A lysine stands out at this site on the hemerythrin HHE cation-binding protein from Chromatiales. Its long side chain offers a binder both a hydrocarbon stem and a positive tip, close to a glutamate and a patch of nonpolar residues.

The target's sequence is: MQTIQDFFTHDHRDCDHRLADLETSVADKDWAAAENACVQFQHDLERHLQREETLLFPAIETFTGSSGGPTEVMRREHDQMRALLADVRDTLARQEVDACLGNIETLMTLIQLHNVKEEQILYPMADKHLSGQRDALMDQVRTLAPA

The starting design is a helical minibinder of 94 residues: SKELLEDLIKFIKFNLLVVLEEEELEKKEEKLDEYAEMFFDDVTDYIKHIDPEGSEEIRDMIEKSYEEFKNSGMSAKEFLEKLKEKVEEELKKQ

Modelled complex:
């Protein structure tokens, strides 16, 4: 059976690869490839965030009894990612290579620190506490389309 | 119980990662203390949620540790690290 940790960690690696492709395309000044990579990254990132915000985090909040703890921190960091991605897109549209790469690097660091907290703490907790609900939850996660 | 102590260690580790990240951003000490208060509120609510009539010794340990933090010059990081040690020691007795 697939665990919450295995699925979402794989989702993280997919997003990492998309962002690396974007970084490479911008560094090469291949603007057509960079635009395509940015669209793909935005799609995969938002799908990942929506899977967490609409399905995983509410399930965690139910077993902890609070929405004001770790998931509040994670939701705030998700909004920081969206803001940084908007900055990436803005500098990409203006073809400002150094600014765009700087924004990408800042976003990569935010994502790495964010993913450590999820992969080391939240996903293991979720697998422990949601084991009886896991199959139903993961069926919904797999079929969720981005808004 | 052993499961509660294990969960508390995870809550503490999560909050230590947050505090360390905010320290690298050179945030004000006041902001770091807010994270310690949020941690305290979160774990006391969690204990009430999973064991509303029990776990008195664990609740007392957390409350005393937080009072020491509030009444001293201890940093949020020091508070969390010392509490983690206490919880780990208690877990070994299980």

All structures and outcomes here are computed, with no affinity measurement behind them. Each design is made from the best one so far, the incumbent, and compared with it. Substitutions are always in the binder, and every residue mentioned with a number above 60 belongs to the target.

Do glutamate in place of Lys10, threonine in place of Val18 and glutamine in place of Glu21 bring about stronger binding than that of the starting design? Yes, stronger binding is predicted, and this design becomes the incumbent.

All three sit on the binder's first helix. Position 10 rests against target Met125 before and after, while Thr18 forms a hydrogen bond to Lys117, which valine only touches. Glu21 has a salt bridge to Lys117 but lies near the negative Glu77. The neutral Gln21 avoids that like-charge pairing and hydrogen bonds to both Lys117 and the backbone of Leu113. Elsewhere, binder Tyr35 and Met38 gain contacts with Val73 and Glu72, though Glu22 now approaches Glu77. This comparison alone cannot divide the credit among the substitutions.

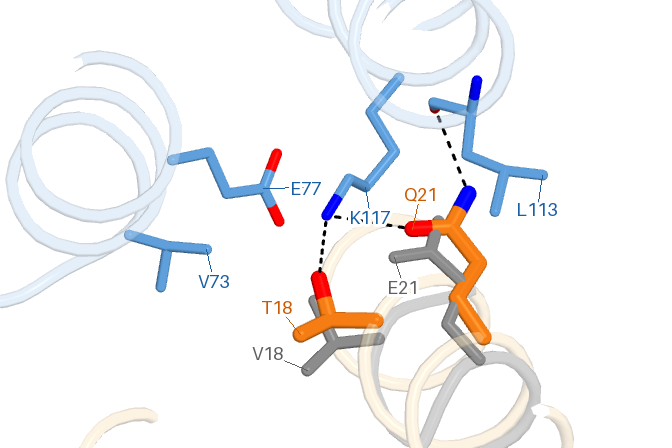
Glutamine in place of Glu21 and threonine in place of Val18, with old side chains gray, new ones orange, and target Val73, Glu77, Leu113 and Lys117 blue. Each close-up shows one of several predicted models, with close polar atoms joined by dashes; the text follows the consensus of the predictions, so the two can differ.

A design with proline in place of Glu6 and the incumbent bind the target about equally: true or false? False; the variant is predicted to bind worse. Glu6, on the first helix, forms a salt bridge with target Lys128, which proline hardly reaches. Binder Glu3 picks up a bridge to that lysine, so the lost charge pair may not be the main cost. Proline lacks a backbone amide hydrogen and plausibly disturbs the helix.

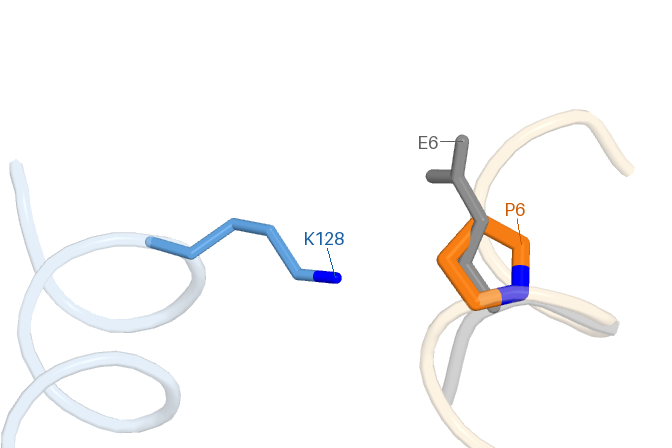
Proline in place of Glu6, beside target Lys128.

Can glutamate in place of Asp42 be regarded as beneficial for engagement of the target? No, it is predicted to be inconsequential, and the incumbent stays. From the second helix, Asp42 hydrogen bonds to Ser66 and lies against Gly69 in a target loop. The longer glutamate keeps both contacts, adds a hydrogen bond to the Gly69 backbone and reaches Pro70. The cost of drawing a carboxylate out of water may offset these additions.

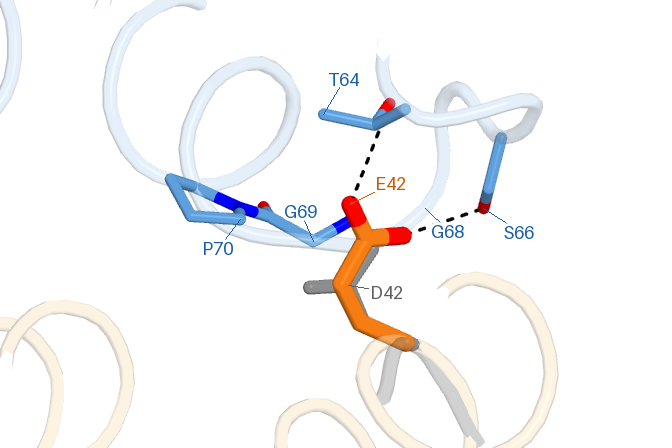
Glutamate in place of Asp42, with target Thr64, Ser66, Gly68, Gly69 and Pro70.

Is valine in place of Phe14 positive, negative or null for affinity? Negative, most likely, with a large predicted loss. Phe14 extends from the first helix to target Pro70, Val73, Met74, Lys117 and Ile121. With valine, the binder cannot be placed reliably, so there are no new contacts to read. Valine is nonpolar too, but is probably too short to fill this space.

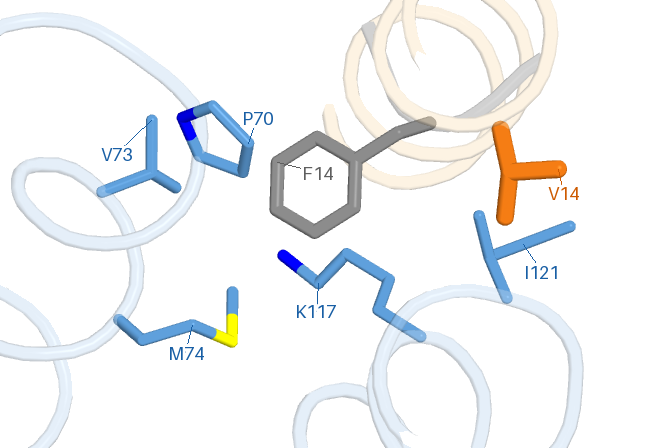
Valine in place of Phe14, with target Pro70, Val73, Met74, Lys117 and Ile121.

Does tyrosine in place of Phe14 bring about stronger binding than that of the incumbent? No, predicted binding weakens. Tyrosine keeps most of the ring's partners and hydrogen bonds to the backbone of target Pro70, but loses Val73. On the second helix, Met38 leaves Glu72, and the hydrogen bonds from Asp42 to Ser66 and from His49 to the Phe63 backbone disappear. Accommodating a hydroxyl in this nonpolar patch seems to disturb the wider fit.

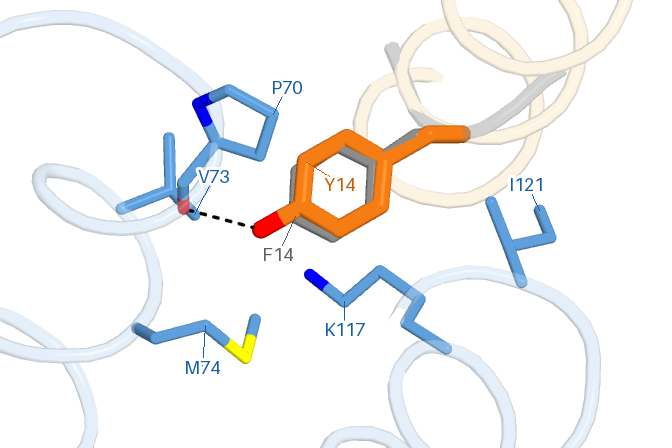
Tyrosine in place of Phe14, among target Pro70, Val73, Met74, Lys117 and Ile121.

A design with glutamate in place of Phe14 binds about as well as the incumbent: true or false? False; it is predicted to bind far worse. Of the ring's partners, glutamate retains only target Ile121, and the binder adopts a different pose. A charge is costly to bury among nonpolar side chains, which probably compounds the loss of the ring.

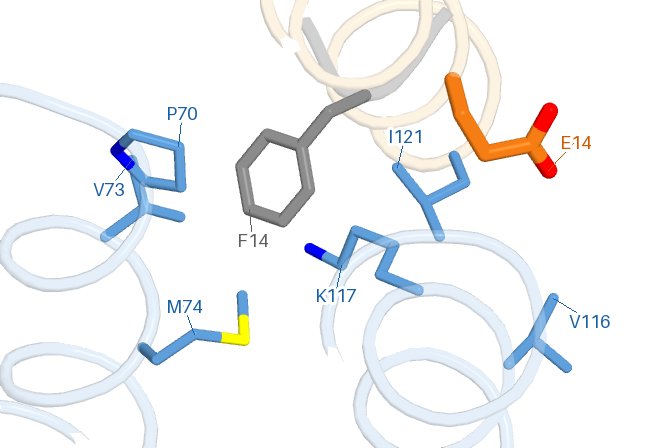
Glutamate in place of Phe14, with target Pro70, Val73, Met74, Val116, Lys117 and Ile121.

Can glutamate in place of Gln21 be regarded as beneficial? No, it is computed to be detrimental, so Gln21 stays. This reversal restores the salt bridge to target Lys117, but gives up the hydrogen bond to the Leu113 backbone and returns a negative charge to the neighborhood of Glu77. It isolates one substitution from the first design and shows that glutamine contributes to the predicted gain. A neutral amide apparently suits this spot because it can engage the lysine without repelling the glutamate.

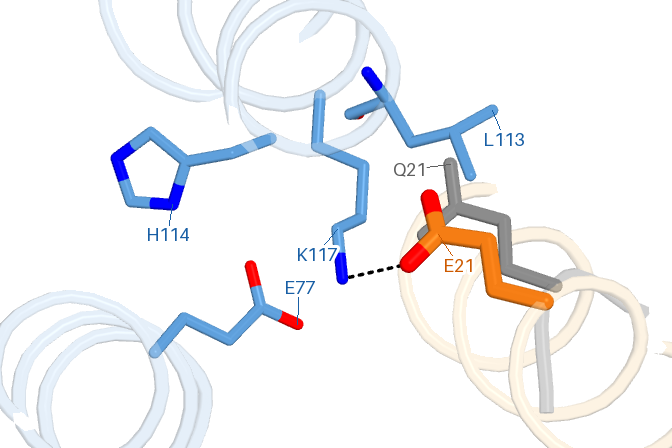
Glutamate in place of Gln21, near target Glu77, Leu113, His114 and Lys117.

Taken together, are asparagine in place of Asp7, isoleucine in place of Phe14 and methionine in place of His49 positive, negative or null for affinity? Negative, most likely, and by a wide computed margin.

Asp7, on the first helix, has a salt bridge to target Lys128 and a hydrogen bond to His129, whereas asparagine makes only glancing contacts. Ile14 keeps Pro70, Val73 and Ile121 but loses Met74 and Lys117. His49, on the second helix, hydrogen bonds to the backbones of Thr62 and Phe63, while methionine simply leans on Ser66. The binder shifts, with Phe11 leaving Met125 and Asp42 pairing with Arg76. No single substitution can be assigned the blame.

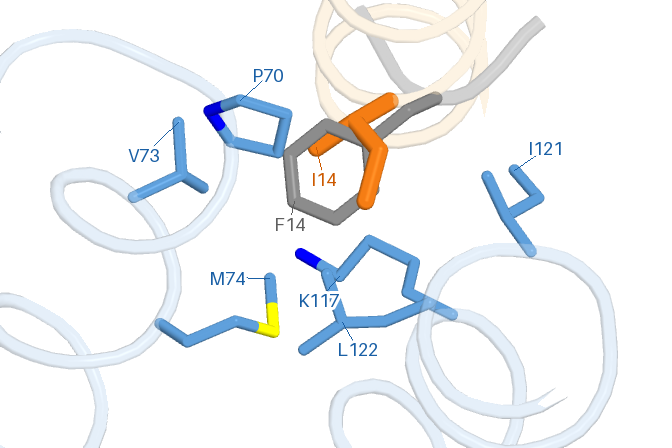
Isoleucine in place of Phe14, with target Pro70, Val73, Met74, Lys117, Ile121 and Leu122.

Does phenylalanine in place of Asp42 bring about stronger binding than that of the incumbent? Yes, stronger binding is expected, and Phe42 is carried forward in the new incumbent. The hydrogen bond to target Ser66 goes, but the ring spreads across Thr64, Ser66, Gly69 and Pro70. Glycine leaves the loop's backbone accessible, and proline offers a nonpolar ring. Since the longer glutamate brings no gain here, the benefit probably comes from covering this surface with a broad, uncharged side chain.

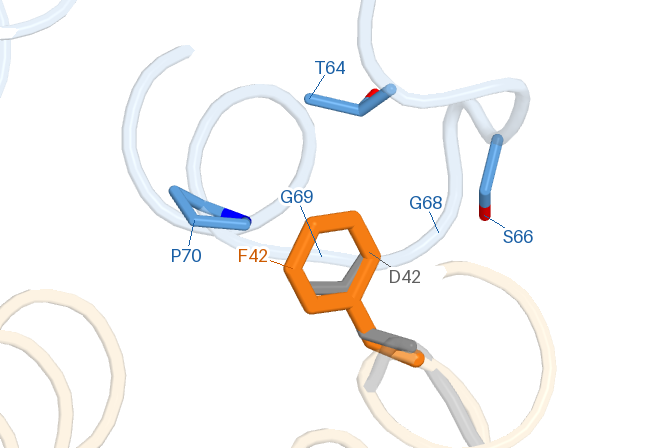
Phenylalanine in place of Asp42, with target Thr64, Ser66, Gly68, Gly69 and Pro70.

A design with alanine in place of Leu25, lysine in place of Asp45 and glutamate in place of Asp60 binds about as well as the incumbent: true or false? True, the two are predicted to bind about equally, and the incumbent stays. Positions 25 and 60, on the first and third helices, have no lasting contact with the target in either design. Position 45, on the second, only grazes Ser66 with either charge. Binder Phe42 loses its contact with Ser66 at no evident cost.

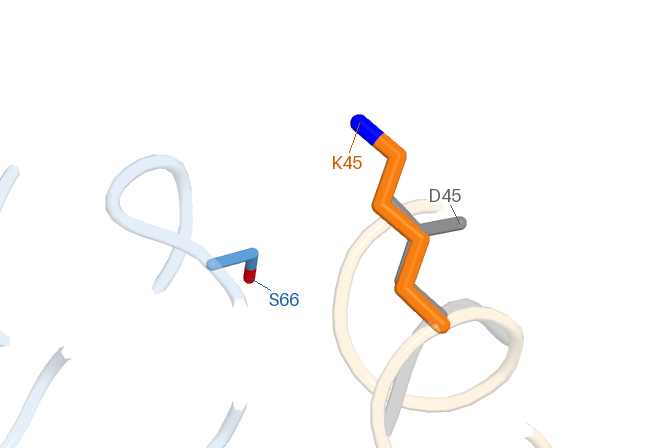
Lysine in place of Asp45, beside target Ser66.

Can aspartate in place of Leu17 be regarded as beneficial for engagement of the target? No, it is predicted to be severely detrimental. Leu17, about a helical turn from Phe14, lies against target Lys117. Aspartate might seem a natural partner for lysine, yet no dependable arrangement of the complex emerges. Leucine probably covers the lysine's hydrocarbon stem, which a short, charged side chain cannot do, and aspartate is also a poor helix former.

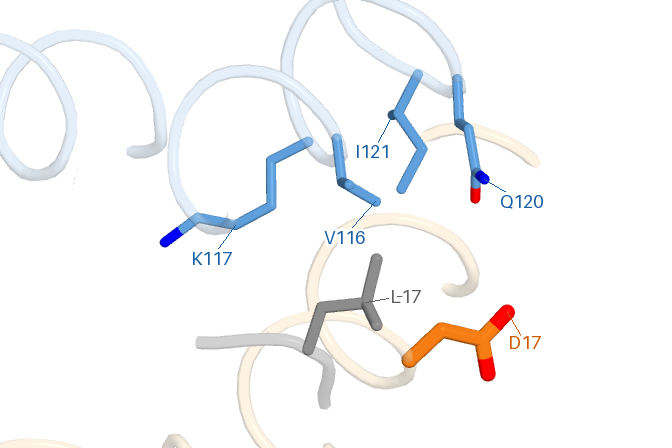
Aspartate in place of Leu17, laid onto the earlier design's pose, with target Val116, Lys117, Gln120 and Ile121.

Is lysine in place of Ile50 positive, negative or null for affinity? Null, most likely, according to the prediction, so Ile50 remains. This second-helix residue only brushes target Phe63, and lysine makes similarly faint contact with Phe63 and His129. The position appears too peripheral for the exchange to matter.

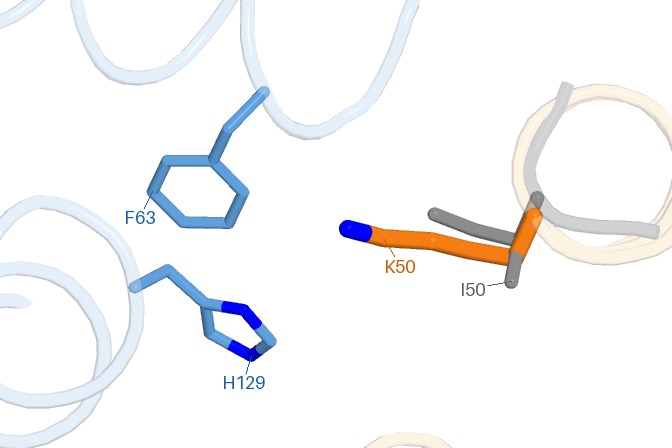
Lysine in place of Ile50, near target Phe63 and His129.

Does tryptophan in place of Phe11 bring about stronger binding than that of the incumbent? No; modelled binding matches the incumbent's, and Phe11 stays. From the first helix, Phe11 touches target Pro70 and Met125. The larger ring keeps both and adds Phe63, Thr64 and Leu122, while the salt bridge from binder Glu6 to Lys128 is lost. These changes may cancel, or phenylalanine may already supply what this spot rewards.

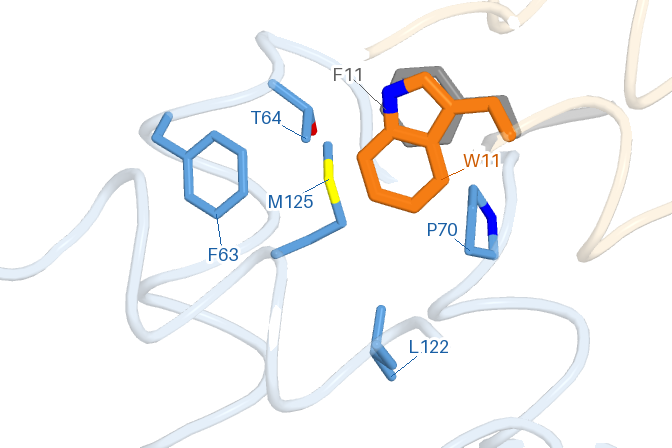
Tryptophan in place of Phe11, with target Phe63, Thr64, Pro70, Leu122 and Met125.

A design with isoleucine in place of Leu17 and the incumbent bind about equally: true or false? True, about equally in the prediction, and leucine is retained. Both isomers rest against target Lys117. Set beside the aspartate result, this suggests that nonpolar bulk matters more here than where the side chain branches.

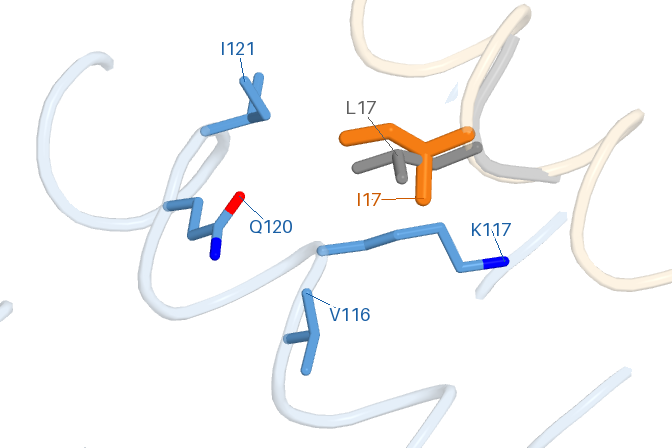
Isoleucine in place of Leu17, with target Val116, Lys117, Gln120 and Ile121.

Can leucine in place of Phe14 be regarded as beneficial? No, its computed effect is inconsequential, and Phe14 stays. Leucine holds target Pro70, Lys117 and Ile121 and loses Val73 and Met74, while binder Thr18 takes up contact with Val73. An aromatic ring therefore seems dispensable. Leucine reaches farther than valine and lacks the polar groups of tyrosine and glutamate, which may be why it is tolerated.

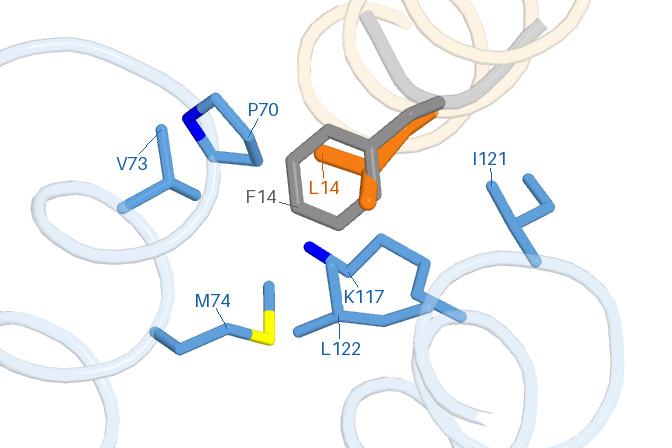
Leucine in place of Phe14, among target Pro70, Val73, Met74, Lys117, Ile121 and Leu122.

Together, are tryptophan in place of Phe11, lysine in place of Asp45 and lysine in place of Ile50 positive, negative or null for affinity? Null, most likely; predicted binding is about the same, and none is adopted. Trp11 adds target Thr64 and Leu122 to phenylalanine's partners. Lys45 settles against Ser66, which aspartate only skims, and binder Lys50 and Tyr46 gain hydrogen bonds to His129. Glu6 again loses its bridge to Lys128. Each substitution has already appeared in a design that ties with the incumbent, and combining them adds contacts without a clear gain.

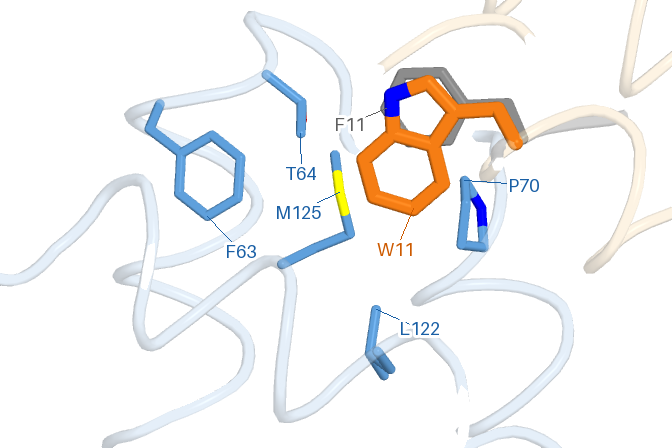
Tryptophan in place of Phe11, near target Phe63, Thr64, Pro70, Leu122 and Met125.

The best design overall carries glutamate in place of Lys10, threonine in place of Val18, glutamine in place of Glu21 and phenylalanine in place of Asp42. It is predicted to bind far better than the starting design, and its interface is modelled with confidence.

Its sequence is: SKELLEDLIEFIKFNLLTVLQEEELEKKEEKLDEYAEMFFDFVTDYIKHIDPEGSEEIRDMIEKSYEEFKNSGMSAKEFLEKLKEKVEEELKKQ

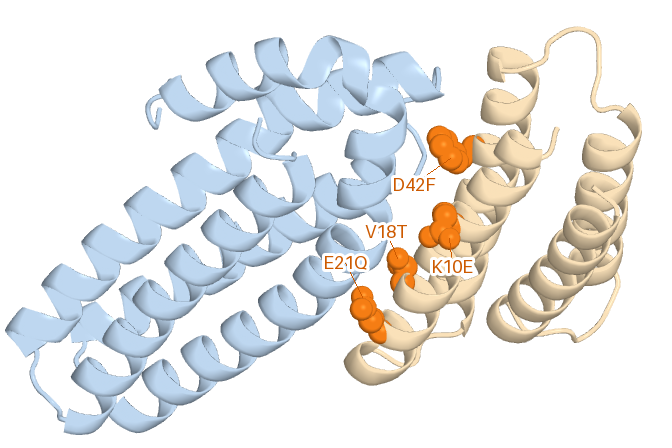
The whole final complex, with the target pale blue, the binder pale orange and the side chains that differ from the start as orange spheres.

The predictions favor a binder anchored by nonpolar side chains on its first helix. Position 14 needs phenylalanine or leucine against the target patch around Pro70, Lys117 and Ile121, and position 17 suits leucine or isoleucine alongside Lys117. Position 21 does better with neutral glutamine than with an acid near Glu77. On the second helix, position 42 favors phenylalanine over either acid for covering the target from Thr64 to Pro70.

Around these, position 11 accepts phenylalanine or tryptophan. Asp7, Thr18 and His49 supply polar contacts, though their separate worth is untested, as is that of Glu10. The substitutions tried at positions 25, 45, 50 and 60 make little difference. The predictions argue against a small, hydroxyl-bearing or acidic side chain at position 14, an acid at 17 or 21, and proline at 6, and they do not reward added contacts for their own sake.